# Nanobody substitutions at a tryptophan site on the head-to-tail stopper

A tryptophan in a loop of the head-to-tail stopper marked the site, with an acidic stretch of the target nearby. The binder was a 113-residue nanobody. All structures and binding outcomes here were computed, and none was measured.

Target sequence: MERIDEDTVTFVKIGKGGRSDRGIPQAVEESSEDVEWCSFQPLGVHYHVTDVSLPDATDRCLAPPVPAAIECKAGDKLTFHGVSHLVLGVRDHWDKGKLQHLTVITKRWEQ

Starting nanobody: DVQLVESGGGLVQPGGSLRLSCAASESSFSSYMRAWYRQGPGEQRELVAVINSRGKTGYADSVKGRFTISRDNAKNMVYLLMSNLRPEDTAVYYCNRLYGEPWGQGTQVTVSS

Computed backbone of the complex, before any changes:
Amino acid sequence: MERIDEDTVTFVKIGKGGRSDRGIPQAVEESSEDVEWCSFQPLGVHYHVTDVSLPDATDRCLAPPVPAAIECKAGDKLTFHGVSHLVLGVRDHWDKGKLQHLTVITKRWEQ
Amino acid sequence: DVQLVESGGGLVQPGGSLRLSCAASESSFSSYMRAWYRQGPGEQRELVAVINSRGKTGYADSVKGRFTISRDNAKNMVYLLMSNLRPEDTAVYYCNRLYGEPWGQGTQVTVSS
Repeated sequence: MERIDEDTVTFVKIGKGGRSDRGIPQAVEESSEDVEWCSFQPLGVHYHVTDVSLPDATDRCLAPPVPAAIECKAGDKLTFHGVSHLVLGVRDHWDKGKLQHLTVITKRWEQ
Repeated sequence: DVQLVESGGGLVQPGGSLRLSCAASESSFSSYMRAWYRQGPGEQRELVAVINSRGKTGYADSVKGRFTISRDNAKNMVYLLMSNLRPEDTAVYYCNRLYGEPWGQGTQVTVSS
């Protein structure tokens, strides 16, 4: 069911500072911030993502242009209702030179 | 088939007040977040105020304490009460769903002596 009211979503910055016991680079959570006034929506079966490089996308999050959302990048994590979502990409929405909001494209974090 | 009709704008002196109205012709009006935006002369459209379906509100720093957003779900109306108006509040004011399209015609507010 499409969500159309206000959601608070946690934006988690993921860094590459850790290593596993085998020396493999390991993601670490650097910081997190709750962002109000988001809209977290599943992608519908008829929704054709304009960027075909993201075929695994399951959800999108429309977010206000606050620092946490502006700095969000592929590889970061969103947490919503206890469920983690991997950020696949971020689209900026501009109106006449002003950033109006961001669309964060995600898939469910399967681990 | 969303239509948005803004009204209530006009010419007002600094320190004055206006109440803007927005009629939205959507069957699911009460389910959406609602917002007022404004666009000043030569400026970009900016978010001014938001209200969710339960009455939670948010405001741009430049208008906090002076503007109040409200909604009447029975009448599919959104309002913006503007108080203590300043010349920099001069703009065309638009209502919409938060992050929504398309836009209405807007209503002009001019604050001048």

Residues were numbered sequentially along each chain, without an antibody numbering scheme. At the start, all three CDRs met target Trp37, while framework Gln44 and Arg45 reached target Asp95, Lys96, Lys98 and Gln100. Each variant was built on the running best and compared with it.

## 1. S31K/R34M

In CDR1, Ser31 lay against target Ile4, and Arg34 had no consistent target contact. Of the two designs, the running best was predicted to be the better binder by far. The variant had no reliable pose. Lysine may have suited the hydrophobic Ile4 poorly, or Arg34 may have supported the nanobody itself.

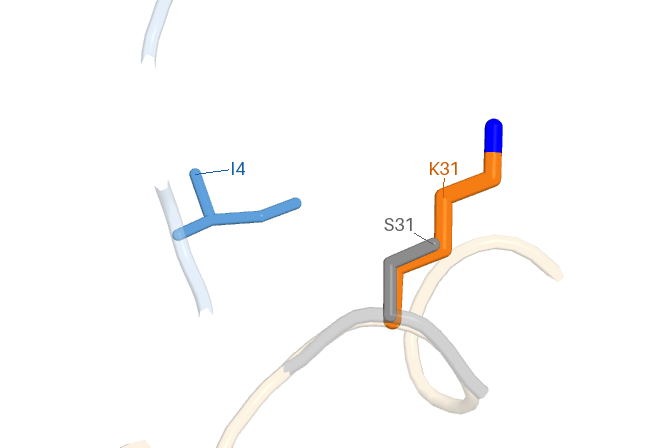
S31K overlaid on the earlier pose near target Ile4, with the old side chain gray, the new one orange and target residues blue. Dashes in these pictures mark polar contacts in a single prediction; only those that persist from model to model count as bonds in the text.

## 2. Y32F/Y99F

Binder Tyr32 touched target Ile4. In CDR3, Tyr99 hydrogen-bonded to the backbone of target Trp37 and rested on Leu62, Ala63, Pro64 and His101. Predicted affinity decreased relative to the running best. Phe99 kept the packing but lacked the hydrogen bond, and Phe32 lost steady contact. The missing hydroxyl at 99 was a plausible cause, though not an isolated one.

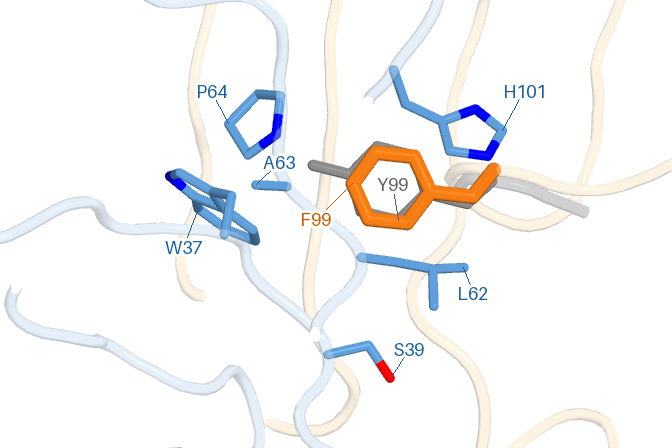
Y99F among target Trp37, Leu62, Ala63, Pro64 and His101.

## 3. Y32W/L98W/Y99W

Tryptophan replaced binder Tyr32 beside target Ile4, Leu98 on target Trp37, and Tyr99 by target Leu62 and His101. Benchmarked against the running best, the variant ranked far lower for predicted binding. No dependable pose emerged, perhaps because the larger rings together crowded the interface.

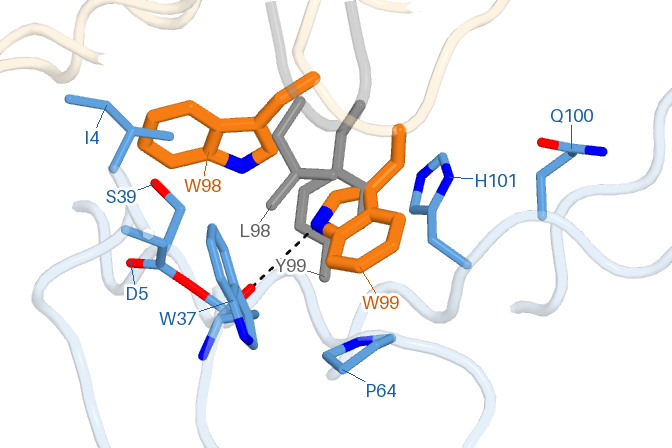
Y99W and L98W near target Trp37, Ser39, Pro64 and His101.

## 4. Y32M/M33L

In CDR1, Tyr32 met target Ile4, while Met33 spanned target Asp5, Glu6 and Trp37. Introducing Y32M/M33L sharply lowered predicted affinity and left the pose uncertain. Branched leucine may have fitted less well than flexible methionine, although the ring at 32 was lost too.

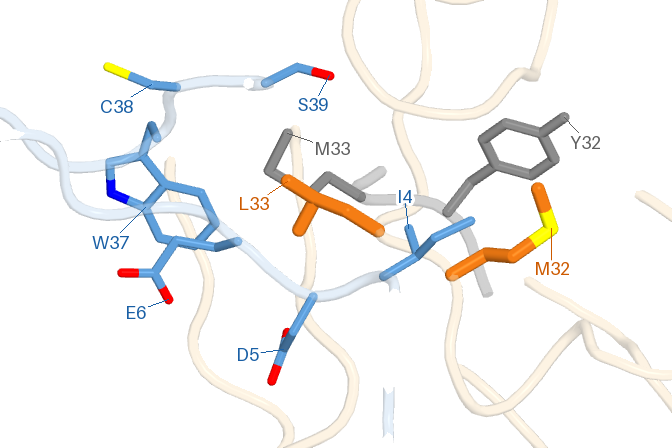
M33L and Y32M near target Ile4, Asp5, Glu6 and Trp37.

## 5. I51S/K56N/Y99T

In CDR2, Ile51 grazed target Trp37, and Lys56 lay against it while forming salt bridges with target Glu6 and Glu36. Binder Tyr99 held the Trp37 backbone. Relative to the running best, these substitutions made a poorer predicted binder. The variant could not be placed reliably. Losing either the positive charge or the tyrosine ring could have accounted for this.

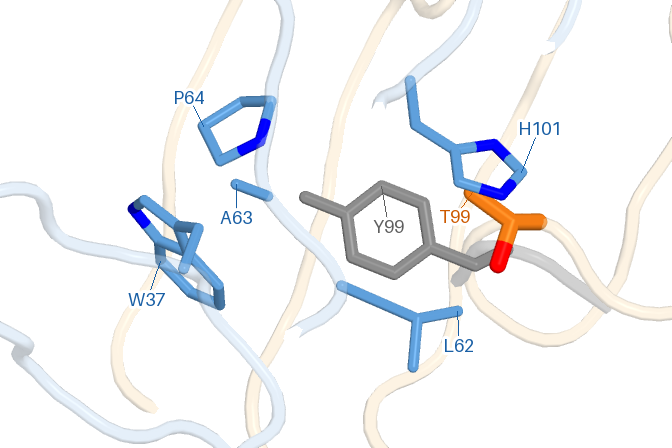
Y99T overlaid on the earlier pose, with target Trp37, Leu62, Pro64 and His101.

## 6. Y32F/L98M

Binder Tyr32 rested on target Ile4, and Leu98 on target Trp37. Neither the variant nor the running best was predicted to be the clearly better binder, so the running best stayed. Phe32 and Met98 kept those hydrophobic contacts; binder Asn52 gained target Glu6, and Tyr99 lost target Pro64. That Y32F was tolerated here pointed toward Y99F as the liability in variant 2.

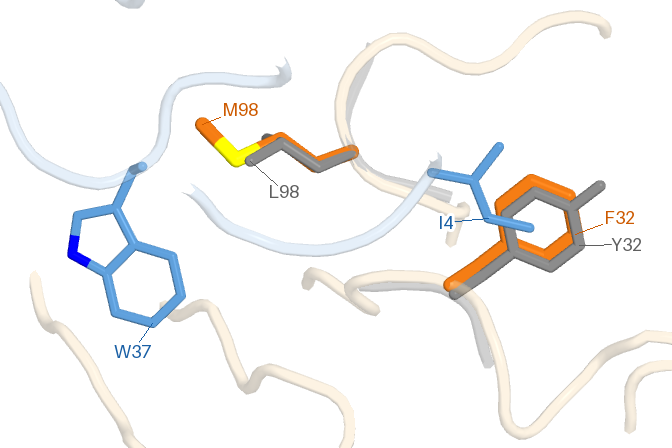
Y32F and L98M with target Ile4 and Trp37.

## 7. S31N/N52S

Binder Ser31 touched target Ile4, and Asn52 in CDR2 leaned on target Trp37. Modelled affinity fell below that of the running best. With no trustworthy pose, the contacts could not explain these modest polar exchanges.

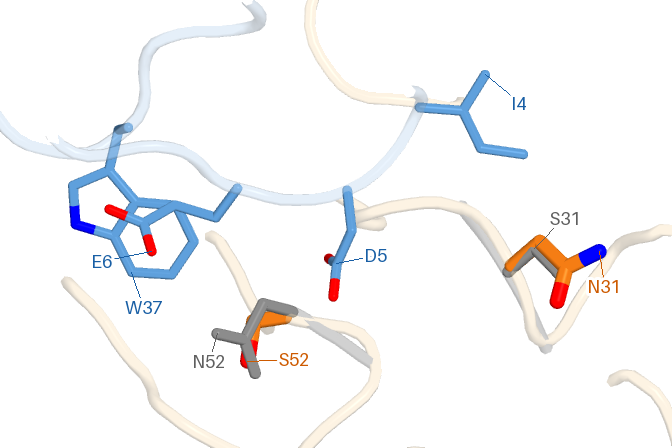
S31N and N52S overlaid on the earlier pose near target Ile4, Asp5, Glu6 and Trp37.

## 8. R54Y

Arg54 in CDR2 only brushed target Asp5 and Glu6. Against the running best, R54Y ranked far lower for predicted binding. Its pose was unresolved. Attraction to the acidic loop may have mattered in this version of CDR2, but such marginal contacts hardly explained so large a drop.

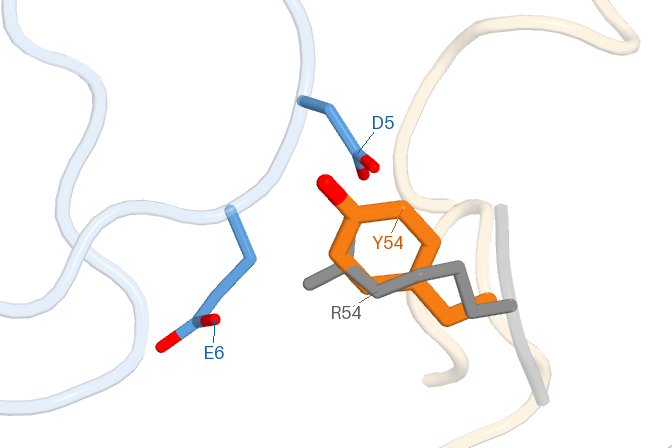
R54Y overlaid on the earlier pose beside target Asp5 and Glu6.

## 9. N52K/S53N/K56F

Binder Asn52 touched target Trp37, Ser53 hydrogen-bonded to target Asp5, and Lys56 paired with target Glu6 and Glu36. Introducing the three substitutions lowered predicted affinity. The nanobody took a different pose, with Lys52 forming salt bridges to target Asp5 and Asp7 and hydrogen bonds to Ser39 and the Phe40 backbone. The backbone of binder Asn53 bonded to target Glu6, and Phe56 lay on target Asp5. These contacts apparently did not make up for the original arrangement.

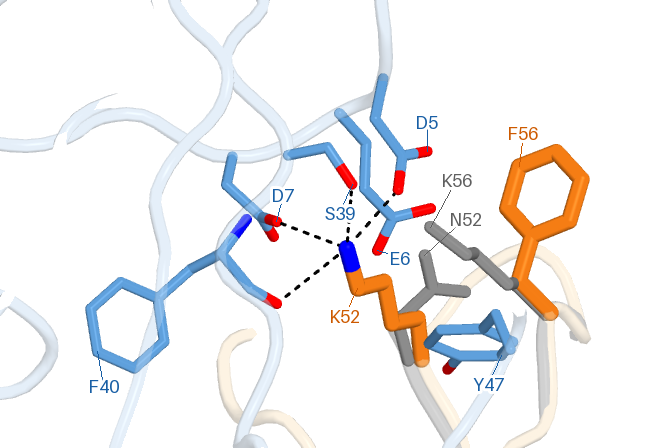
N52K and K56F, with the old binder overlaid on the new pose, near target Asp5, Glu6, Asp7, Ser39 and Phe40.

## 10. N52H/Y99V

Binder Asn52 met the side chain of target Trp37, and Tyr99 bonded to its backbone. N52H/Y99V gave a poorer predicted binder than the running best. No reliable pose was found. Valine offered neither tyrosine's reach nor its hydroxyl, though His52 may also have contributed.

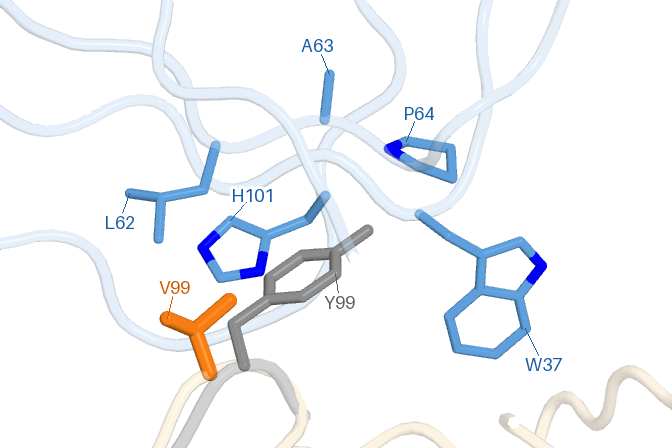
Y99V overlaid on the earlier pose among target Trp37, Leu62, Pro64 and His101.

## 11. V50P/N52G

Val50 and Asn52 in CDR2 both lay against target Trp37. Of the two designs, the variant was the better predicted binder, and it became the running best. Pro50 kept the Trp37 contact, Gly52 only grazed target Asp5 and Trp37, and binder Lys56 gained packing on target Glu6. Proline restricts the backbone and glycine frees it, so together they may have reshaped CDR2 to fit.

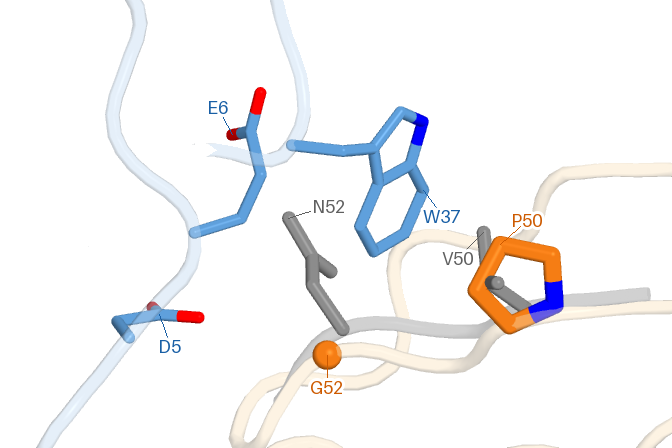
N52G and V50P near target Asp5, Glu6 and Trp37.

## 12. R54Y

In the Pro50/Gly52 background, binder Arg54 formed a salt bridge with target Asp5 but sat near the like charge of target Arg3. Predicted affinity roughly matched the running best, which was retained. Tyr54 packed against Arg3 and Asp5, plausibly giving up an attraction and a repulsion together. The contrast with variant 8 showed how much this substitution depended on its neighbors.

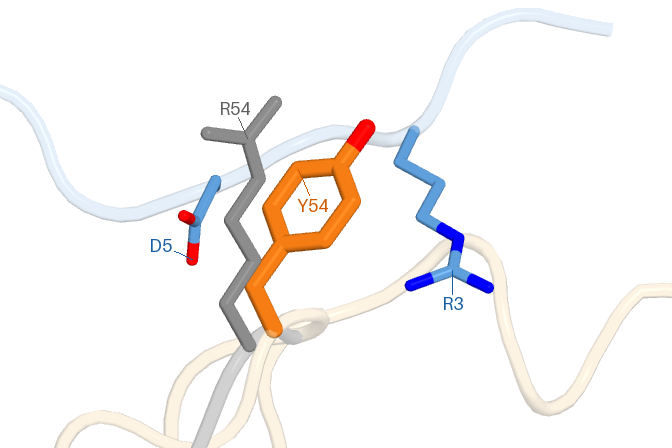
R54Y beside target Arg3 and Asp5.

## 13. S53R/R54Y/G58R

Binder Ser53 hydrogen-bonded to target Asp5, Arg54 lay between target Arg3 and Asp5, and Gly58 scarcely reached target Trp37. Benchmarked against the running best, the variant ranked higher for predicted binding and was carried forward.

Arg53 formed a salt bridge with target Glu6, Tyr54 packed on that glutamate, and Arg58 lay against target Trp37. Binder Met33 shifted from target Glu6 to Asp7 and Ser39, Lys56 lost its Glu6 packing, and the Arg45 backbone bonded to target Lys98. Since R54Y alone had been neutral, the gain probably involved the new arginines, which suited an acidic loop and an aromatic ring.

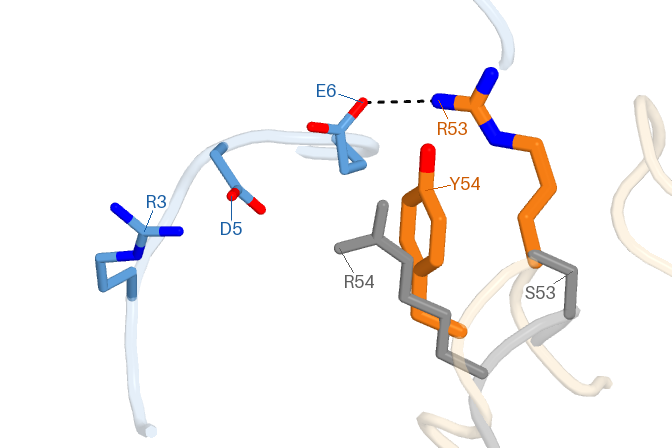
R54Y and S53R with target Arg3, Asp5 and Glu6.

## 14. M33F/I51Y/Y99T

Binder Met33 touched target Asp7, Trp37 and Ser39, Ile51 skimmed Trp37, and Tyr99 still held its backbone. Introducing these substitutions greatly lowered predicted affinity, leaving no credible pose. Crowding by the new rings and removal of the tyrosine were both possible causes.

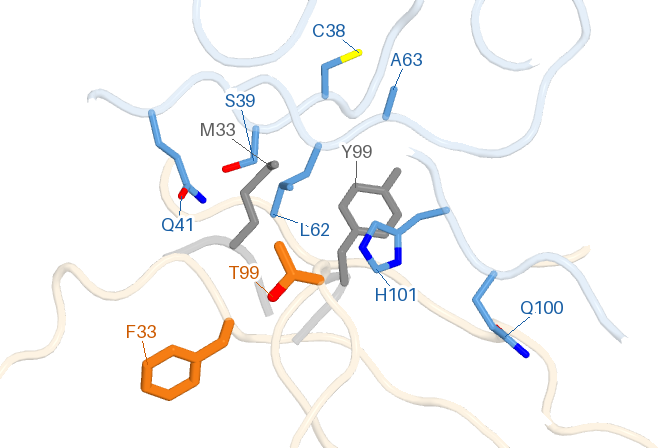
Y99T and M33F overlaid on the earlier pose near target Cys38, Ser39, Leu62 and His101.

## 15. P50F/K56D

Binder Pro50 and Lys56 both contacted target Trp37, and Lys56 now paired with target Asp7 and Glu36. Relative to the running best, P50F/K56D made a much poorer predicted binder. The pose was indeterminate. Aspartate would have faced like charges, and phenylalanine may have been too large beside Trp37.

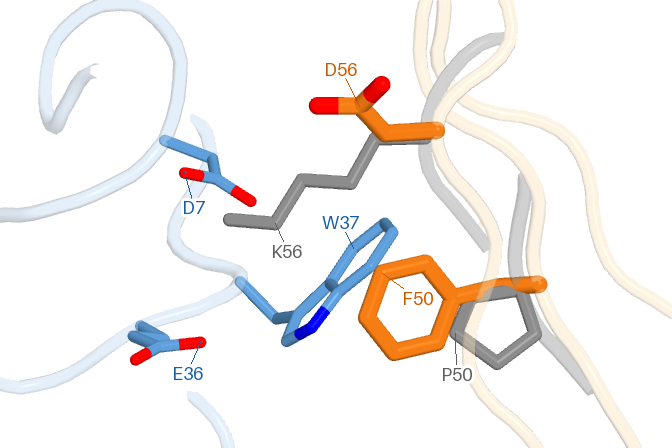
K56D and P50F overlaid on the earlier pose with target Asp7, Glu36 and Trp37.

## 16. L98F

Leu98 in CDR3 rested on target Trp37. Neither design was clearly the better predicted binder, and leucine was kept. Phe98 maintained the contact in a shifted pose. Binder Met33 gained target Glu6, and Arg53 bonded to the target Ile4 backbone. Binder Gln44 gained target Asp95 but lost its Lys96 hydrogen bond and Lys98 packing, while Arg45 lost its salt bridge to target Asp95. Gains and losses seemed to cancel.

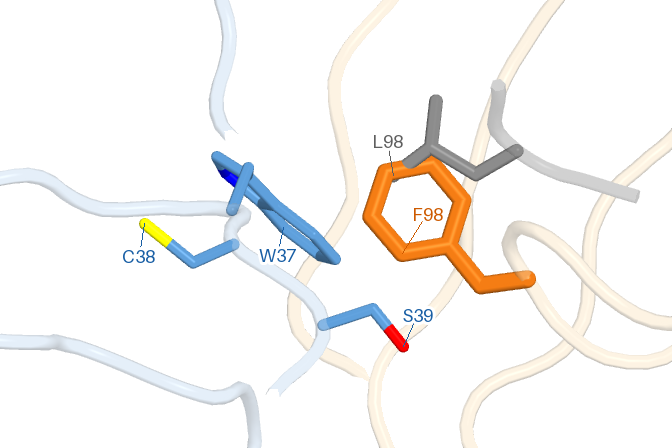
L98F beside target Trp37, Cys38 and Ser39.

## 17. L98E

Glutamate replaced the same binder leucine against target Trp37. Computed affinity dropped far below that of the running best, and no pose was well supported. Because methionine and phenylalanine had been tolerated, the likely problem was a negative charge at a hydrophobic contact on an already acidic surface.

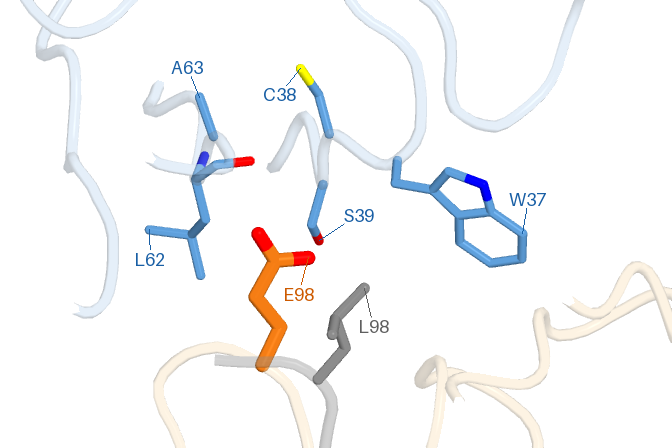
L98E overlaid on the earlier pose near target Trp37, Cys38, Ser39 and Leu62.

## 18. Y99I

Binder Tyr99 bonded to the target Trp37 backbone and packed on Leu62, Ala63, Pro64 and His101. Against the running best, Y99I ranked far lower for predicted binding. It yielded no reliable pose. This single substitution suggested that hydrophobicity alone could not replace the ring and its hydroxyl.

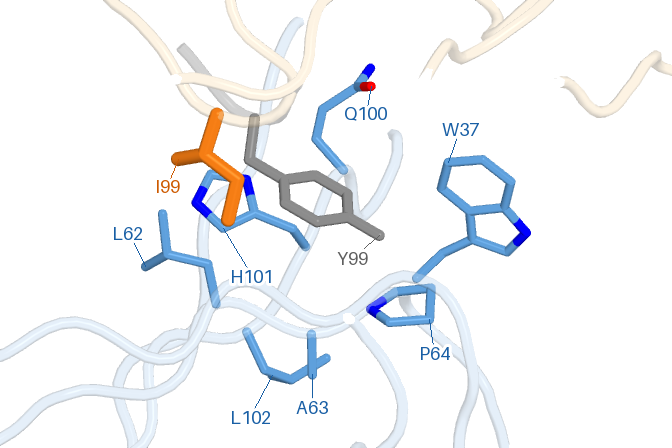
Y99I overlaid on the earlier pose among target Trp37, Leu62, Pro64 and His101.

## 19. T57S

Thr57 in CDR2 made only glancing contact with target Trp37. Introducing T57S raised predicted affinity, and the substitution was kept. Ser57 remained just as peripheral. Binder Met33 gained target Glu6, Gln44 packed on target Lys96, and Arg53 bonded to the target Ile4 backbone. Binder Arg45 lost its Asp95 salt bridge and Lys98 hydrogen bond, and Tyr54 left target Glu6. These contacts did not clearly explain the gain; removing a methyl group may have let CDR2 settle differently.

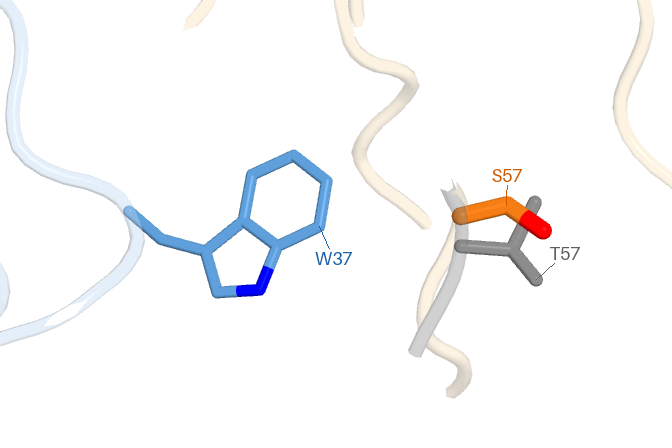
T57S near target Trp37.

## The final design and what the target favored

The best design overall carried V50P/N52G/S53R/R54Y/T57S/G58R, all in CDR2. It was predicted to bind far better than the start, with a confidently modelled interface.

Final nanobody: DVQLVESGGGLVQPGGSLRLSCAASESSFSSYMRAWYRQGPGEQRELVAPIGRYGKSRYADSVKGRFTISRDNAKNMVYLLMSNLRPEDTAVYYCNRLYGEPWGQGTQVTVSS

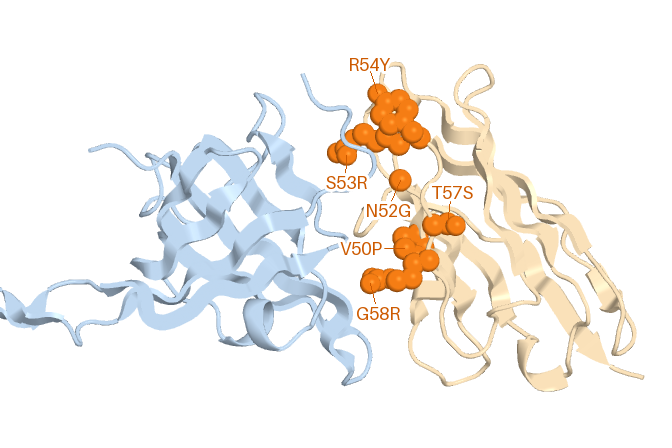
The whole final complex, with the target pale blue, the binder pale orange and side chains that differ from the start as orange spheres.

The predictions favored surrounding target Trp37 with binder Met33, Pro50, Leu98 and the long side chains of Lys56 and Arg58. Position 98 accepted leucine, methionine or phenylalanine. Position 99 favored tyrosine, which bonded to the Trp37 backbone and finally packed on target Cys38, Leu62, Pro64 and His101. Every variant that replaced it ranked lower.

At the target's acidic loop, the predictions favored positive side chains and backbone hydrogen bonds. In the final model, binder Arg53 paired with target Asp7 and Lys56 with target Glu6, while the backbone of binder residues 53 to 56 gripped target Asp5. Binder Tyr54 covered target Arg3, Ile4 and Asp5, and Gly52 and Ser57 may have helped shape the loop. Framework Gln44 and Arg45, never varied, added polar contacts with target Asp95, Lys96 and Gln100.

The predictions argued against replacing Tyr99 or placing an acid at 98. Less certainly, because other substitutions came with them, they also disfavored removing Lys56, replacing Met33 and adding several bulky rings at once.